# Shaping a nanobody against a RelE/ParE family toxin

Picture a tyrosine on a helix, with an aspartate and a glutamate close by: an aromatic ring and negative charge side by side. This is the landmark of our site on a type II toxin-antitoxin system RelE/ParE family toxin from Flavobacteriia. Every structure and binding outcome here comes from computation, and none has been measured.

Our target: MKSFSIRVLKSAVADLDEAYEYYTDINPKLGERFIKIVNATINDLKKYPYYQIRYDSFRMKVINKFPYVIHYTLDEKKQIVFIYGIRNSYQNPKKYPKV

Our starting nanobody: QVQLQESGGGLVQAGGSLRLSCAASGSIYRIKVMGWYRQAPGKEREFVAGIDDDGSTDYADSVKGRFTISRDNAKNTVYLQMNSLKPEDTAVYYCAVSRIPLPVPLRSQKDYFQYWGQGTQVTVSS

Predicted complex (target, then binder):
């Protein structure tokens, strides 16, 4: 089965860095666990990115055990997952990523 | 905040060698990915070599077999040993680091590096 390539937008890199620093400041091992689970979730999207569209062209994938969600779009023809944001689960929807 | 200090650039004859160093300092918990890029006048910044925190490496095809990337985690320093230098290796060399490992190939990391050095000039005369 052909896997997707990943393109992480600058906004998502910034989101991830912010969340990683937040957890690391609490406990370095917590920061490491967060990143490990985020990367595992992204790797799952490489194999199966077909989760339901939630708003506009965006799909959402919950990050296990942390209150964060990956916001992404999918280009099936080019086989690319575009990761736009890694946002707190309780974020105001008006601040969600836009294309 | 992370600061990068590059050193080891200069002028060298074709066939010669240089060793670049880049020391990271500042608010560093753990550097996960380190790399070297280069930019010749009028060209885009291109991948040269990368190394992750488990020691896996990747190289641009144009430098494979001639350049060796390595890291010293105790010093948060990345090195680029450049052998058999050619005039086409002439460029400003930049180091880059990230605290965030992403599940993408090392040569695809360019847009994800958080911190970049100021660059060091390498000039290879024929």

Numbering runs sequentially along each chain, with no antibody scheme. The landmark is target Tyr20, with Asp17 and Glu21. The binder approaches mainly through CDR3, with help from CDR1. We compare each variant with the parent, the best design so far.

## Asparagine in place of Arg99

This CDR3 variant's predicted affinity decreases. Binder Arg99 forms salt bridges with target Asp17 and Glu21 and rests against Tyr20. With short, neutral asparagine, no reliable pose emerges, suggesting that this parent needs a positive charge there.

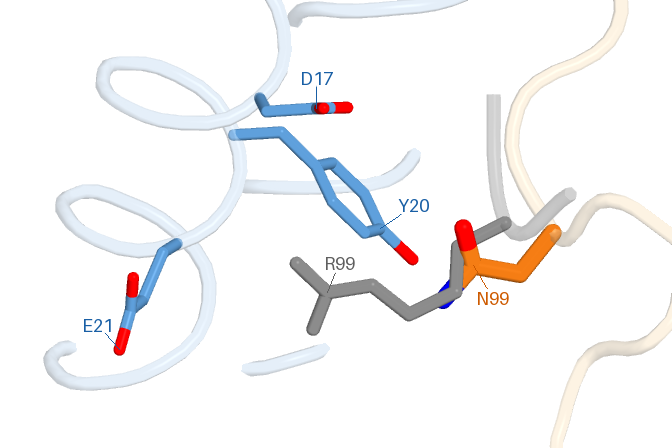
Asparagine (orange) in place of Arg99 (gray), with target Asp17, Tyr20 and Glu21 (blue). Only one of the repeated predictions is pictured each time, with dashes for its possible hydrogen bonds; the text follows the consensus of the predictions, so the two can differ.

## Phenylalanine in place of Leu102

For this CDR3 substitution, predicted binding is lower. Leucine touches target Val8; the ring also reaches Val13 and Leu16, while binder Arg30 gains a salt bridge to Glu32. The added contacts leave the loss unexplained.

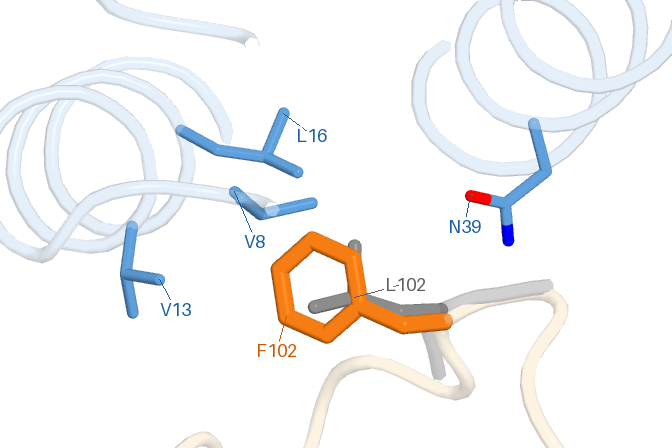
Phenylalanine in place of Leu102, with target Val8, Val13 and Leu16.

## Tyrosine in place of Arg99

Compared with the parent, this variant shows a large loss of predicted affinity. Its placement is uncertain. Tyrosine cannot reproduce arginine's salt bridges to target Asp17 and Glu21, and its bulk is apparently no substitute.

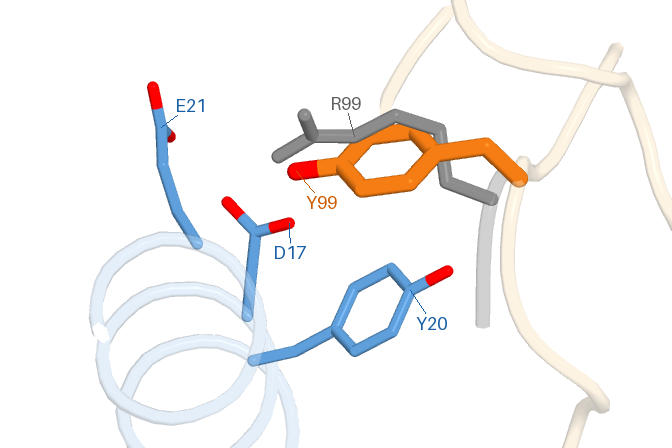
Tyrosine in place of Arg99, overlaid on the parent's pose, with target Asp17, Tyr20 and Glu21.

## Asparagine in place of Pro101

This variant's computed affinity increases, and it becomes the parent. The CDR3 position gives up proline's packing against target Ile35 but keeps a backbone hydrogen bond to Asn39. Perhaps removing the ring lets the loop settle better; the contacts alone do not tell us.

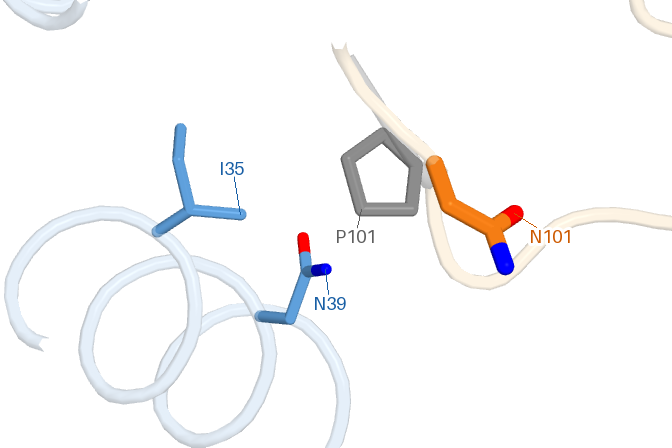
Asparagine in place of Pro101, with target Ile35 and Asn39.

## Histidine in place of Arg30, valine in place of Ile100

For this pair, modelled binding is lower. In CDR1, arginine only grazes target Glu32, whereas histidine hydrogen-bonds to it and packs against it and Tyr20. In CDR3, the smaller valine keeps target Leu16 and Ile35 but loses Asp17 and Tyr20. Binder Tyr29 also leaves Pro28 and Glu32. Thinner packing may be responsible, but we cannot separate the substitutions.

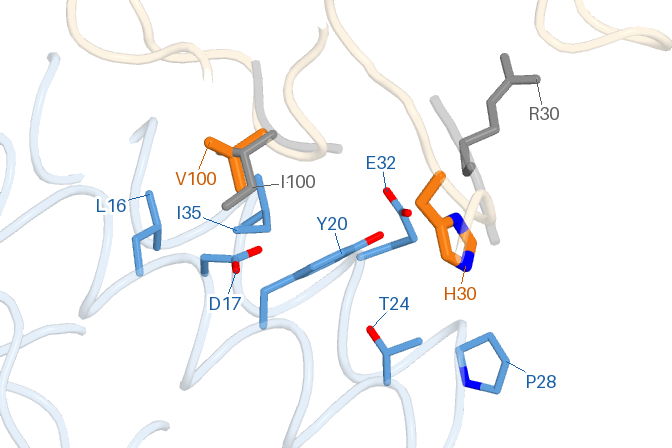
Histidine in place of Arg30 and valine in place of Ile100, with target Leu16, Asp17, Tyr20, Glu32 and Ile35.

## Valine in place of Tyr112

Relative to the parent, this variant gains predicted affinity, so we keep it. The CDR3 tyrosine hydrogen-bonds to the backbone of target Val8 and packs against Val8 and Val13. Valine merely brushes Val13, and binder Tyr29 loses Glu32. The contacts offer no explanation, though a smaller side chain might ease the loop's fit.

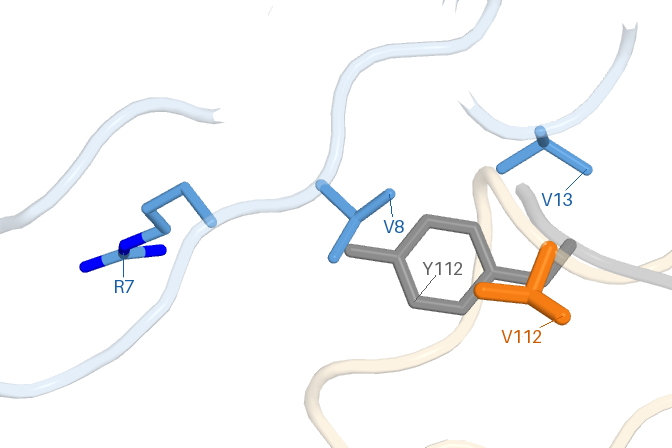
Valine in place of Tyr112, with target Val8 and Val13.

## Threonine in place of Ile28, phenylalanine in place of Ile100

This variant's predicted affinity increases, and both substitutions carry forward. CDR1 position 28 makes no lasting contact either way. Phe100 covers target Leu16, Asp17 and Ile35, as isoleucine does in this parent, and adds Tyr20. Binder Asp111 now meets Leu9 and Gln114 meets Val13, while Lys32 loses its salt bridge to target Glu32. A ring plausibly suits this largely hydrophobic patch, though threonine may contribute too.

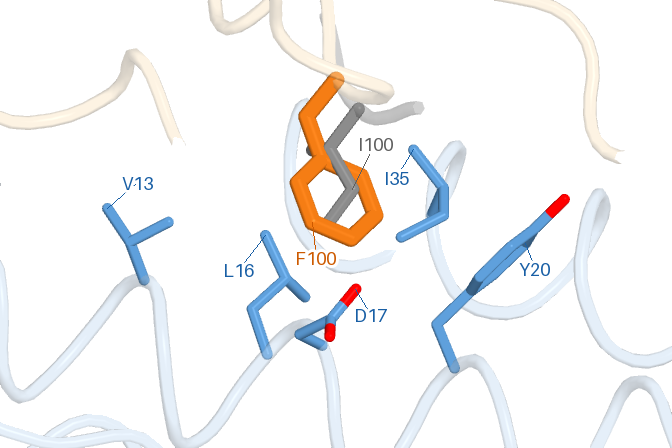
Phenylalanine in place of Ile100, with target Leu16, Asp17, Tyr20 and Ile35.

## Valine in place of Phe100, lysine in place of Gln114

For these CDR3 substitutions, computed binding is much lower. Valine retains target Leu16, Tyr20 and Ile35 but loses Asp17. Lysine turns glutamine's hydrogen bond with Asp17 into a salt bridge and gives up Val13. Binder Lys32 regains Glu32, while Asp111 leaves Leu9. The new charge pairs may not repay the lost packing, but either substitution could be responsible.

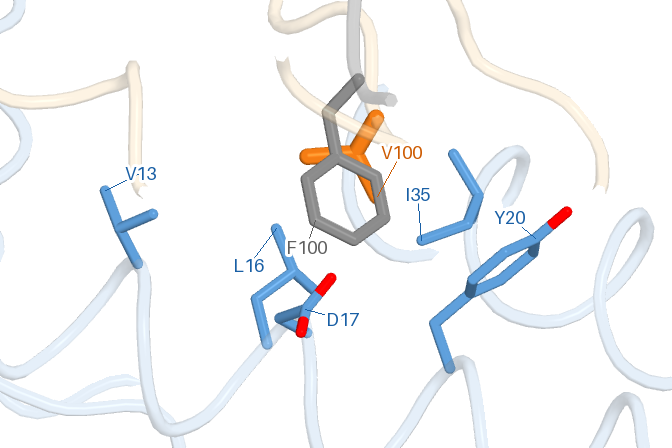
Valine in place of Phe100, with target Leu16, Asp17, Tyr20 and Ile35.

## Proline in place of Phe100, phenylalanine in place of Tyr115

Against the parent, this variant shows a large loss of expected affinity. It has no dependable pose. Proline removes the aromatic ring lying against target Leu16, Asp17, Tyr20 and Ile35, and constrains the backbone. Tyr115, also in CDR3, has no stable target contact, so proline is the likelier cause, though it is not tested alone.

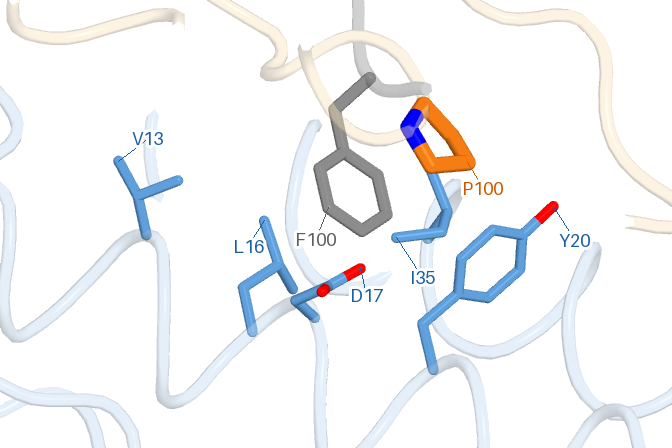
Proline in place of Phe100, with target Leu16, Asp17, Tyr20 and Ile35.

## Asparagine in place of Arg99, in the current parent

This variant's predicted affinity is roughly maintained, and the parent stays. Asparagine loses the salt bridges and only skims target Asp17. Now, however, binder Arg30 pairs with Asp17 and Glu21 and leans on Tyr20. It seems the acidic patch needs a positive partner, which in this background either loop can supply.

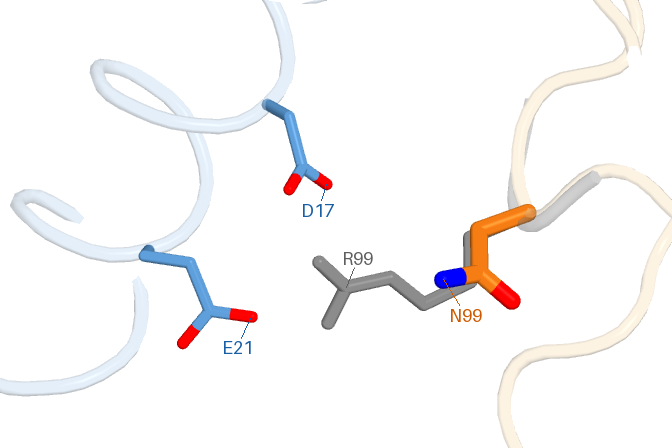
Asparagine in place of Arg99, with target Asp17 and Glu21.

## Asparagine in place of Phe100, phenylalanine in place of Val104

For this CDR3 pair, predicted binding is far lower. No trustworthy pose remains. Asparagine would put a small polar group against target Leu16 and Ile35, and phenylalanine might crowd Ile6, where valine packs. Either could account for the result.

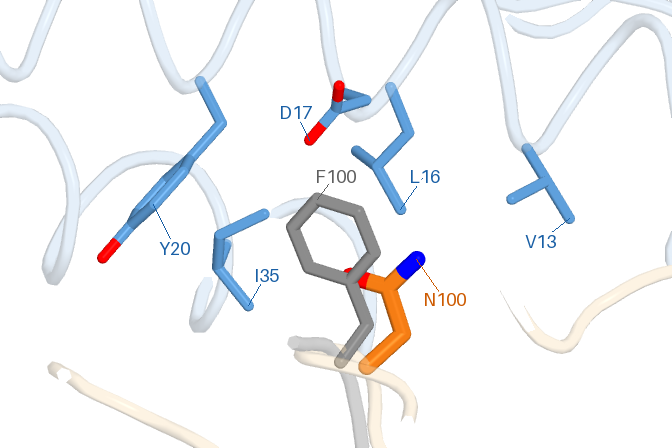
Asparagine in place of Phe100, with target Leu16, Asp17, Tyr20 and Ile35.

## Valine in place of Pro103

Compared with the parent, this CDR3 variant loses modelled affinity. Like proline, valine packs against target Asn39, Ile42 and Asn43 and makes a backbone hydrogen bond to Lys46; it adds another to Asn39. Contacts shift elsewhere, with binder Leu102 reaching Leu16 while Asp111 and Gln114 leave Leu9 and Val13. Proline's rigidity may help hold the loop in shape.

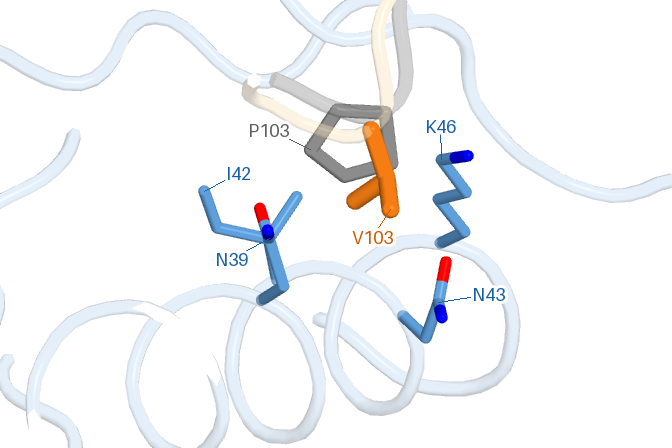
Valine in place of Pro103, with target Asn39, Ile42, Asn43 and Lys46.

## Tryptophan in place of Phe100

This variant's computed affinity decreases. Tryptophan touches the same target residues as phenylalanine and adds a hydrogen bond to Asp17. Binder Arg30 gains Tyr20, but Asp111 loses Leu9. We might infer that the larger ring fits less comfortably.

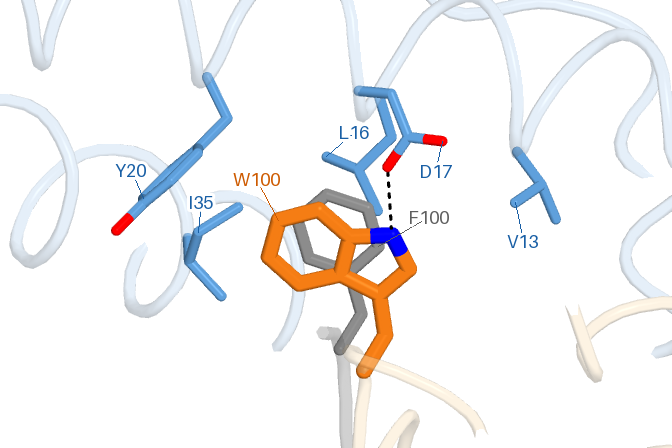
Tryptophan in place of Phe100, with target Leu16, Asp17, Tyr20 and Ile35.

## Serine in place of Tyr29, isoleucine in place of Val104

For this pair, predicted binding is higher, giving us a new parent. In CDR1, tyrosine only grazes target Glu21, and serine makes no lasting contact. Isoleucine, like valine, sits against target Ile6. Binder Arg30 now packs against and hydrogen-bonds to Tyr20 and forms a salt bridge with Glu32, while Gln114 loses its hydrogen bond to Asp17. Serine may make room for Arg30, or isoleucine may pack more fully; we cannot apportion the credit.

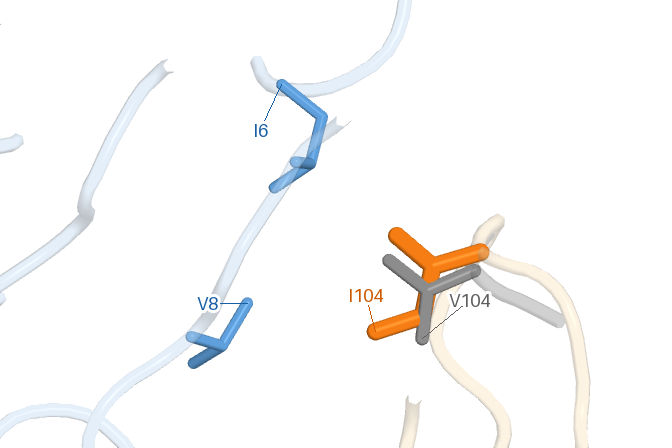
Isoleucine in place of Val104, with target Ile6 and Val8.

## Arginine in place of Leu102

Relative to the parent, this variant shows a large drop in predicted affinity. Its pose is unresolved. Leucine lies against the hydrophobic target Val8, probably a poor setting for a long, charged side chain.

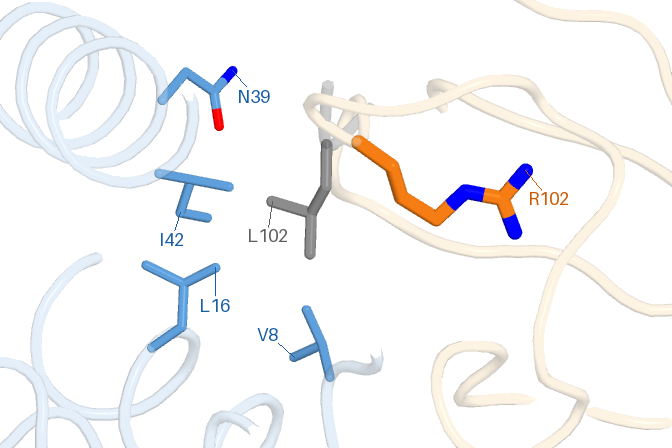
Arginine in place of Leu102, overlaid on the parent's pose, with target Val8, Leu16, Asn39 and Ile42.

## Isoleucine in place of Pro103

This variant's expected affinity decreases sharply. Isoleucine keeps the packing against target Asn39, Ile42 and Asn43, but the backbone hydrogen bond moves from Lys46 to Asn39. Among other shifts, binder Arg30 loses its polar links to Tyr20 and Glu32, and Gln114 trades Val13 for Asp17. As with valine, losing proline's constraint may unsettle the interface.

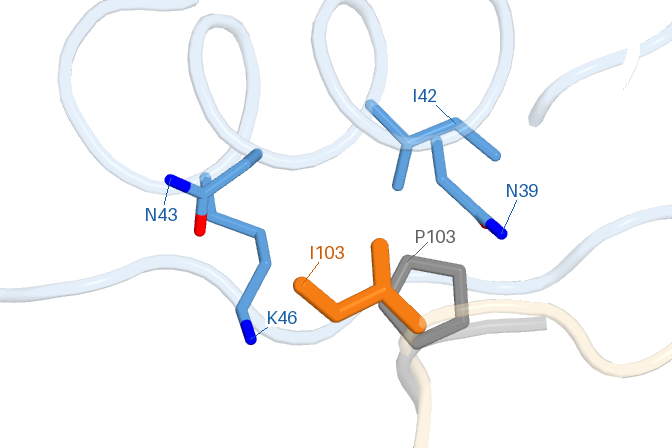
Isoleucine in place of Pro103, with target Asn39, Ile42, Asn43 and Lys46.

## What this target wants

Our best design carries Thr28, Ser29, Phe100, Asn101, Ile104 and Val112. It is predicted to bind far better than the starting nanobody, with a confidently modelled interface.

Its sequence: QVQLQESGGGLVQAGGSLRLSCAASGSTSRIKVMGWYRQAPGKEREFVAGIDDDGSTDYADSVKGRFTISRDNAKNTVYLQMNSLKPEDTAVYYCAVSRFNLPIPLRSQKDVFQYWGQGTQVTVSS

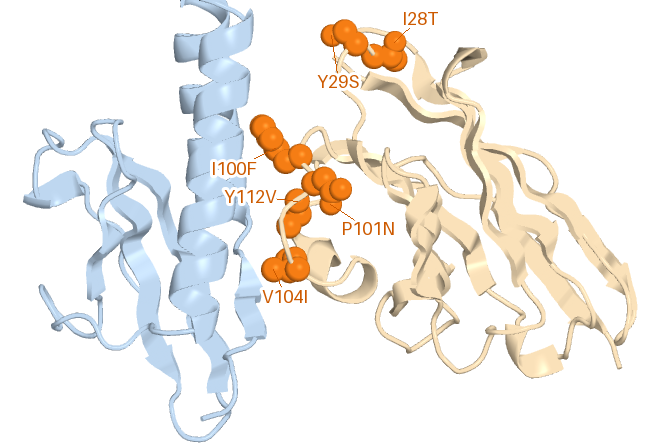
The final complex, with the target pale blue, the binder pale orange and the changed side chains as orange spheres.

The predictions favor positive charge around target Tyr20: binder Arg99 facing Asp17 and Glu21, and Arg30 facing Glu32. They favor phenylalanine at binder position 100, across Leu16, Tyr20 and Ile35. Next along CDR3 come Asn101, with its backbone bond to Asn39; Leu102 against Val8; rigid Pro103 against Asn39, Ile42 and Asn43; and an aliphatic residue at 104 against Ile6. A small valine suits position 112, beside target Val13.

They disfavor leaving the acidic patch without a positive partner, putting phenylalanine or arginine at 102, and exchanging Pro103 for a branched side chain. At position 100, tryptophan falls short, as do variants with valine, proline or asparagine, though those always carry another substitution. Throughout, extra contacts alone are no guarantee of better predicted binding.